The target is small ribosomal subunit protein eS6 from Halorubrum lacusprofundi.

Target sequence: MAEFKVVIADPNTGETFQREVDGQDANRFLGRDIGDEIGGDAVGLSEHTIAITGGSDETGRPMREDVSGTRLKELLLEGGVGFEPSREGERKRITVRGREIDNDVAQINVSVVEGDDVAAALGEGDADADDADEE

Starting binder sequence: GLSEADRAAIRALVRELRDLRAEFRAAYLAYRASGSEEDRRELERLKEEIGRVIYEIDEYFGRGGEWYYAFKPDSDPIDNLANIQMLINFAQSQ

Here is the predicted structure of the unmutated complex.
Amino acid sequence: MAEFKVVIADPNTGETFQREVDGQDANRFLGRDIGDEIGGDAVGLSEHTIAITGGSDETGRPMREDVSGTRLKELLLEGGVGFEPSREGERKRITVRGREIDNDVAQINVSVVEGDDVAAALGEGDADADDADEE
Amino acid sequence: GLSEADRAAIRALVRELRDLRAEFRAAYLAYRASGSEEDRRELERLKEEIGRVIYEIDEYFGRGGEWYYAFKPDSDPIDNLANIQMLINFAQSQ
Repeated sequence: MAEFKVVIADPNTGETFQREVDGQDANRFLGRDIGDEIGGDAVGLSEHTIAITGGSDETGRPMREDVSGTRLKELLLEGGVGFEPSREGERKRITVRGREIDNDVAQINVSVVEGDDVAAALGEGDADADDADEE
Repeated sequence: GLSEADRAAIRALVRELRDLRAEFRAAYLAYRASGSEEDRRELERLKEEIGRVIYEIDEYFGRGGEWYYAFKPDSDPIDNLANIQMLINFAQSQ
């Protein structure tokens, strides 16, 4: 049975919201790829459209749109984005997961691409969320 | 696994990351309103600070930069905000 924490971003306000989804709501994400647009019903946004923008699995490995399927891929970073080498020629190995959502995914990022008043539909945003979570 | 000292260090880094994320959101909104080069440069400065904190967290998990790579600093700032929250969620679950 799939369960996801969905991080929902509203581009108009910069706010993020979080929803735990399971059951039929979670099933709407299974087999989808980063980049897919789906209806927002699964996260309480019945009048909205969302795009899947990222995710990570239960062990904390992030997903990449440029890696197909559900496989893990090792990449070597030599410098630039994601790695500042301490010595010339130093490389780091990282492991990323493919773009397809399956049961091993733990978190999914989405962005609202159609629809207004995300905060009205979802209630809490991150304007005060970090303070509440810390307590 | 992680020692209690490691967990305390991670919690401190997560607090710093939350603060930087809030600054980044404010800078994002300022840039959306102004379109100015000054506001764009502030976003880029914050991306660098955030990236270093993410890298330090990544080192505690032995992941070699996986989360910094997922941060995708050249992507839309709204995606950056979501990716940072995703890392915060993961780090707090450990």

All structures and binding effects described here are computed predictions, not measurements.

The first design pairs Arg18Glu with Arg32Lys in the binder's first helix. Arg18 only grazes target Glu134, while Arg32 hydrogen-bonds to the backbone of target Pro11 and Asn12. The pair is predicted to be harmless but no help, and is not kept. Glu18 has no stable target contact, and Lys32 retains both backbone partners, which may explain why little changes.

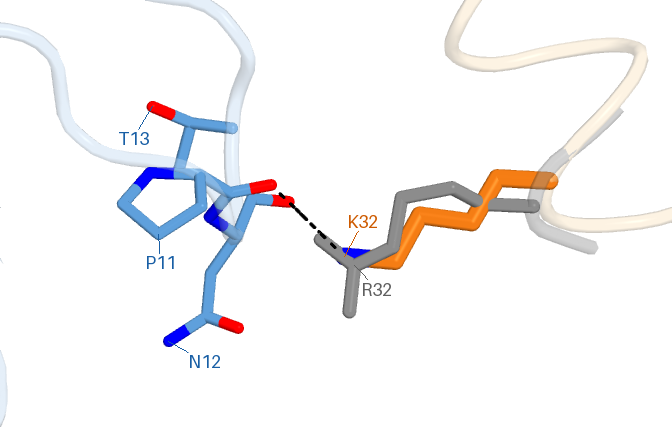
Arg32Lys beside target Pro11, Asn12 and Thr13, with the old side chain gray, the new one orange and target residues blue. Only one of the repeated predictions is pictured each time, with dashes for its possible hydrogen bonds; the text counts only contacts that most of the models share.

Arg25Tyr replaces an arginine that hydrogen-bonds to the backbone of target Thr13 and lies against Gly14. It scores below the starting design and is dropped. Tyrosine keeps those contacts and adds target Glu15, but binder Tyr28 and Leu29 lose contacts nearby, suggesting that the ring disturbs its neighbors' fit.

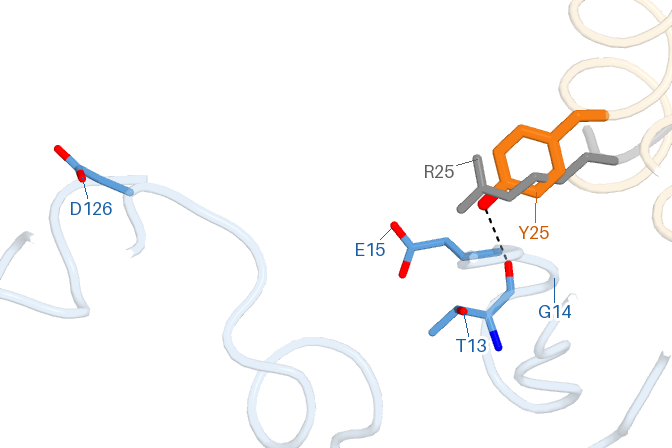
Arg25Tyr with target Thr13, Gly14 and Glu15.

Arg32Lys is next made alone, removing the arginine bonded to the backbone of target Pro11 and Asn12. It is predicted to be slightly helpful and gives the best design so far. Here the lysine merely rests against target Asn12, so the contacts do not explain the gain.

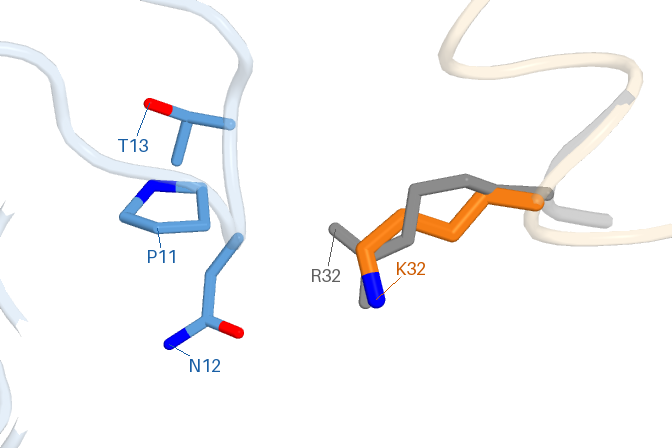
Arg32Lys with target Pro11, Asn12 and Thr13.

Arg25Val returns to the arginine that meets target Thr13 and Gly14. This design is predicted to bind more weakly than the best so far, so Arg25 stays. Valine hardly reaches either residue, and its short side chain cannot hydrogen-bond. Arginine probably offers a mix of reach and flexibility that both valine and tyrosine lack.

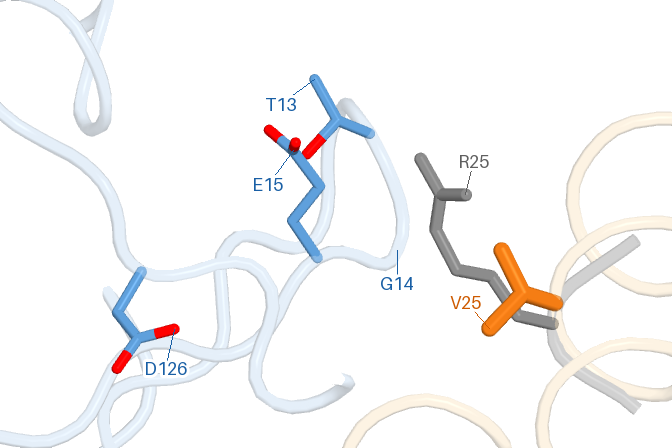
Arg25Val with target Thr13, Gly14 and Glu15.

Tyr69Glu and Ala70Val alter the binder's third helix. Tyr69 hydrogen-bonds to target Arg64 and covers Leu75, Leu77, Ile94 and Val96, while Ala70 touches target Pro62. The design scores level with the best so far and is set aside. Glu69 keeps target Ile94 and forms a salt bridge with Arg64, perhaps offsetting the lost hydrophobic contact. Val70 stays on target Pro62.

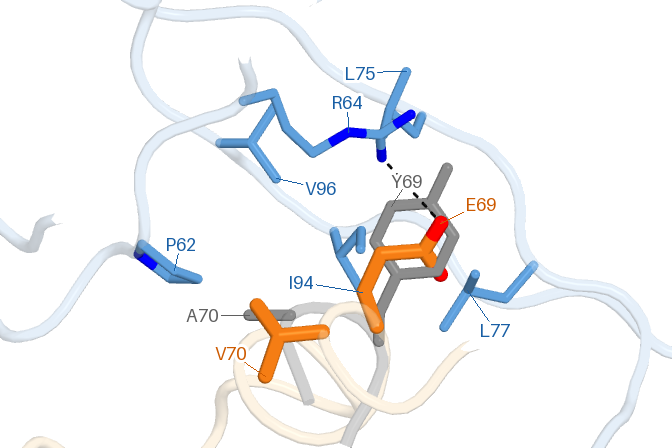
Tyr69Glu and Ala70Val with target Pro62, Arg64, Leu77 and Ile94.

Arg18Glu, Arg63Leu, Asp74Met and Ile78Val come together. Arg18 brushes target Asp133, Arg63 hydrogen-bonds from a loop to the backbone of target Thr59 and Gly60, and Asp74 has no stable partner. Ile78, in the fourth helix, covers target Ala9, Asp10, Pro11 and Gly14. The combination is predicted to bind more tightly, and all four are carried forward. Val78 keeps only target Pro11, Leu63 and Met74 make glancing contacts, and Glu18 makes no lasting one. These sparser contacts do not account for the gain, and no single mutation can be credited.

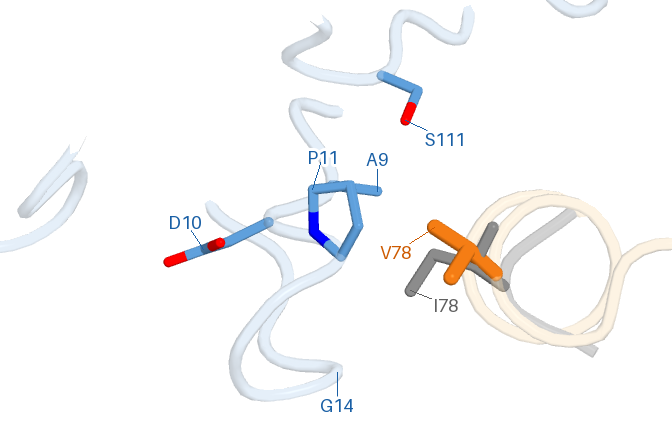
Ile78Val with target Ala9, Asp10, Pro11 and Gly14.

The next design combines Arg15Glu, Asp79Thr and Leu87Ile. Of the old residues, only Asp79 steadily touches the target, at Thr53. The set is predicted to be harmful and is discarded. Thr79 makes a fainter contact, the other two remain off the interface, and binder Trp67 loses target Ser56 and Pro62. Looser packing may be responsible.

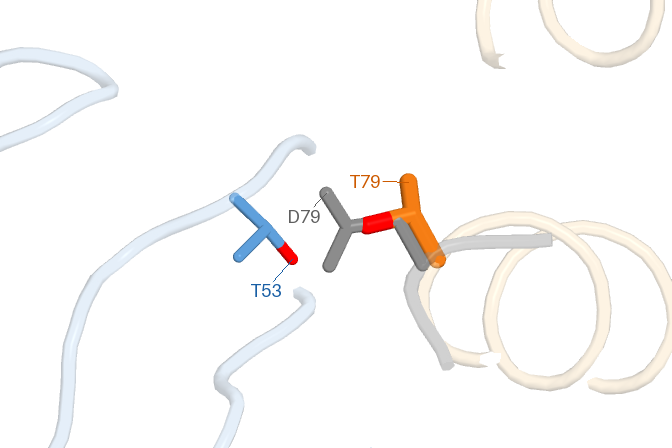
Asp79Thr with target Thr53.

Glu66Ala now accompanies Tyr69Glu and Ala70Val. Glu66 lies against target Ile94 and bonds to the Thr95 backbone. Tyr69 contacts target Arg64, Leu77, Val81 and Ile94, and Ala70 meets target Pro62. Scoring slightly above the best design so far, this one takes its place. Ala66 and Val70 both sit on target Pro62, and Glu69 keeps target Leu77 and Ile94. A small nonpolar residue at 66 may suit this hydrophobic patch, although the background has changed since the other two mutations were tried without it.

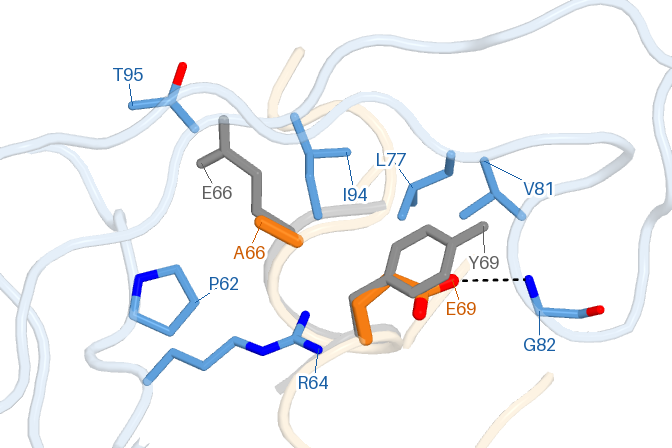
Tyr69Glu and Glu66Ala with target Pro62, Leu77, Ile94 and Thr95.

Arg21Gln, Arg25Ser, Gly64Asp and Gln85Tyr follow. Arg21 and Arg25 hydrogen-bond to target Thr16 and Thr13 respectively, Gly64 skims target Ile94, and Gln85 rests on target Val7. The design scores far below the best so far and is dropped. Gln21 and Ser25 have no stable target contact, Asp64 stays peripheral, and Tyr85 shifts to target Thr16. Binder Tyr28 and Leu29 also lose contacts, so a loosened first helix is a plausible cause.

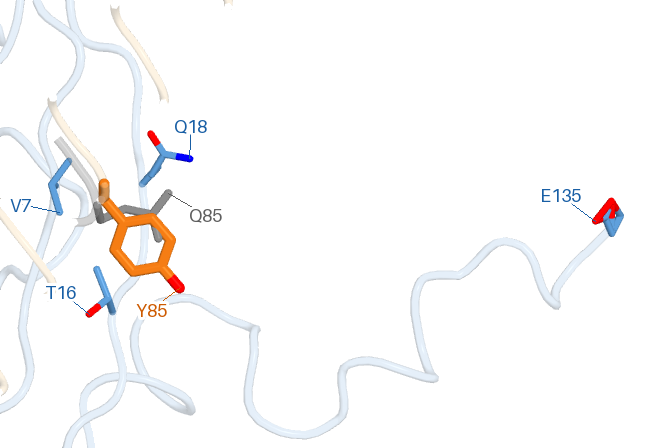
Gln85Tyr with target Val7, Thr16 and Gln18.

Asn89Tyr replaces a fourth-helix residue that hydrogen-bonds to target Gln18 and Gln107. Predicted binding is about the same, and Asn89 is retained. The ring lies against target Val7 and Gln18, apparently trading hydrogen bonds for packing of similar worth.

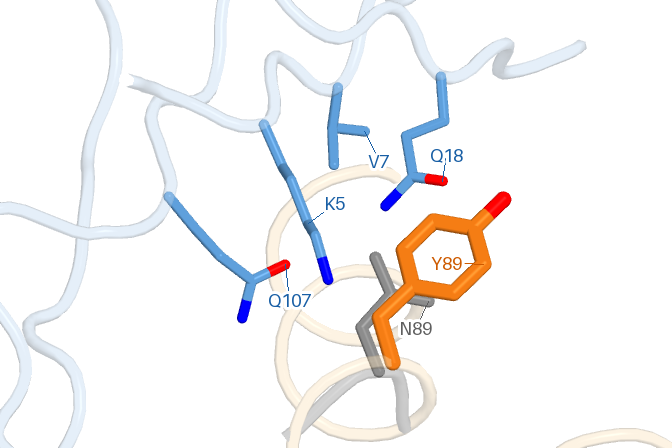
Asn89Tyr with target Lys5, Val7, Gln18 and Gln107.

Val70Phe enlarges a side chain that touches target Pro62. The mutation is predicted to be harmless, but brings no gain and is not kept. Phenylalanine meets the same proline while binder Trp67 loses it, so one contact may simply replace another.

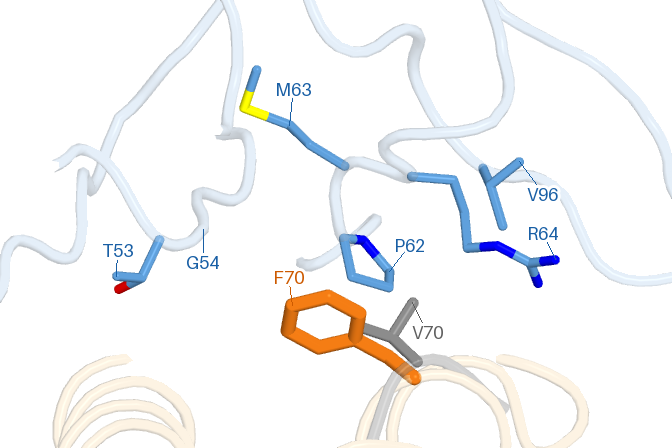
Val70Phe with target Pro62, Met63 and Arg64.

Lys32Arg, Arg52Glu, Glu69Tyr and Asp79Pro are made together. Lys32 grazes target Pro11 and Asn12, Arg52 touches target Phe83, Glu69 meets target Leu77 and Ile94, and Asp79 rests on target Thr53. Binding is predicted to be weaker, and none is adopted. Arg32 and Tyr69 gain hydrogen bonds, and Glu52 and Pro79 keep the old partners, so the contacts leave the loss unexplained. Proline may strain the fourth helix, but it is not tested alone.

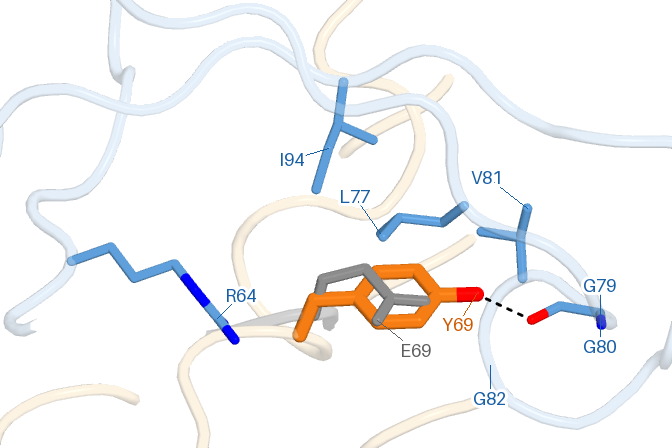
Glu69Tyr with target Arg64, Leu77, Gly80, Val81 and Ile94.

Another design carries Arg21Tyr, Arg25Thr, Ala66Ile and Gln85Asn. The arginines bond to target Thr16 and Thr13, Ala66 touches target Pro62, and Gln85 touches target Val7. It is predicted to bind far more weakly and is discarded. The binder cannot be placed reliably, so its new contacts are unknown. Positions 21, 25 and 85 also change in the earlier large loss, which suggests that at least one of them matters.

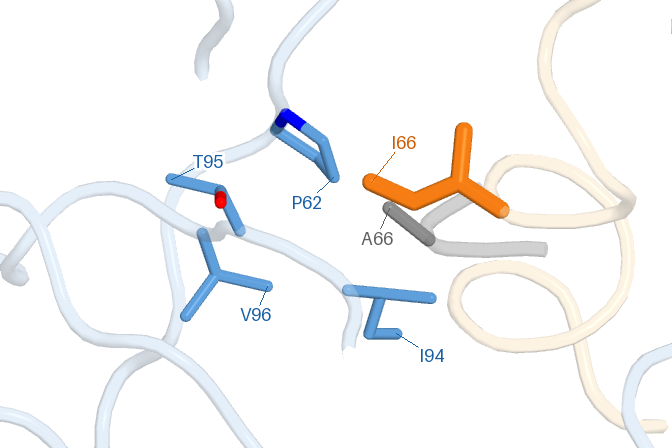
Ala66Ile with target Pro62, Ile94, Thr95 and Val96.

Gly51Leu, Leu63Ser, Glu69Trp and Asn89Ile come next. Gly51 skims target Phe83, Leu63 lies on target Gly60, Glu69 meets target Leu77 and Ile94, and Asn89 bonds to target Gln18 and Gln107. The result scores alongside the best design so far, which stands. Leu51 and Ser63 make only faint contacts, Trp69 keeps the same partners, and Ile89 lies against target Lys5, Gln18 and Gln107. These sites appear tolerant, though opposing effects could cancel.

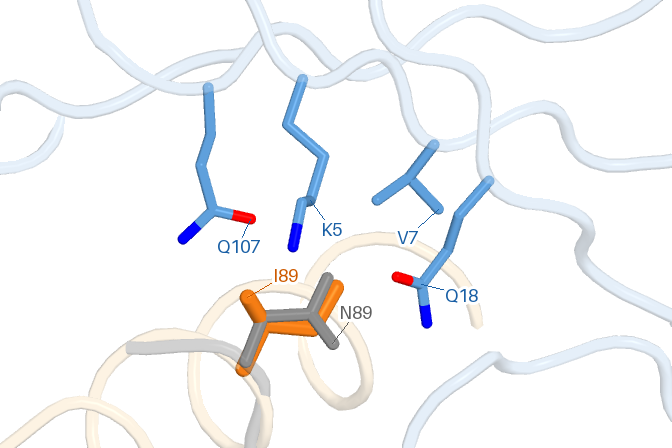
Asn89Ile with target Lys5, Val7, Gln18 and Gln107.

Arg21Lys is paired with Asn83Phe. Arg21 hydrogen-bonds to target Thr16, while Asn83 in the fourth helix hardly reaches target Asn109. The pair is predicted to be slightly helpful and is carried forward. Lys21 preserves the hydrogen bond, and Phe83 settles against target Pro62. Aromatic rings often pack well with proline, which may explain the gain, though neither mutation is isolated.

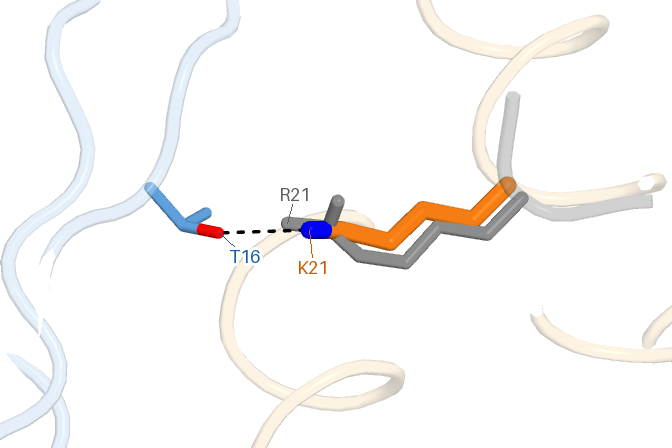
Arg21Lys with target Thr16.

Leu63Ser, on its own, changes the loop residue lying on target Gly60. It is predicted to make no real difference, so Leu63 stays. Serine only brushes target Gly60, Arg93 and Ile94, suggesting that the leucine's contact contributes little.

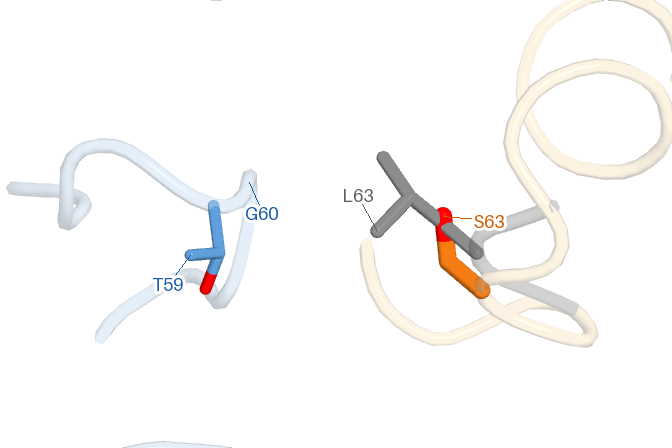
Leu63Ser with target Thr59 and Gly60.

The best design overall carries Arg18Glu, Arg21Lys, Arg32Lys, Arg63Leu, Glu66Ala, Tyr69Glu, Ala70Val, Asp74Met, Ile78Val and Asn83Phe. It scores far above the starting design, and its interface is predicted with confidence.

Final binder sequence: GLSEADRAAIRALVRELEDLKAEFRAAYLAYKASGSEEDRRELERLKEEIGRVIYEIDEYFGLGGAWYEVFKPMSDPVDNLAFIQMLINFAQSQ

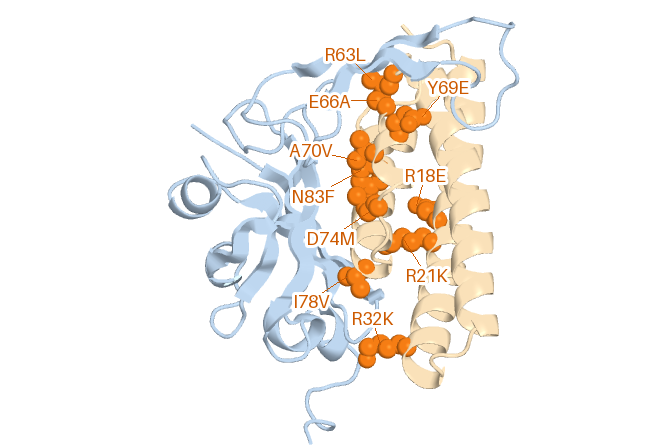
The final complex, with the target pale blue, the binder pale orange and side chains that differ from the start as orange spheres.

The predictions favor a binder whose first helix holds the target stretch from Pro11 to Thr16. Long, flexible hydrogen-bond donors appear to suit it: lysine or arginine at binder position 21 and arginine at 25, supported by Tyr28 and Leu29. Lysine is slightly preferred to arginine at 32.

Around target Pro62 and Ile94, the favored design presents nonpolar side chains: a small Ala66, aromatic Trp67 and Phe83, and Val70, where extra bulk adds nothing. Binder Tyr55 and Tyr68 cover target Val81 to Glu84, while binder Ala82, Gln85 and Met86 lie across the target's strands. Several of these residues are never varied, so their roles rest on modelled contacts alone. Binder positions 63, 69 and 89 accept both polar and hydrophobic side chains.

The predictions argue against replacing binder Arg25, especially together with positions 21 and 85. They also disfavor threonine or proline in place of binder Asp79, though less certainly, since both come with other mutations.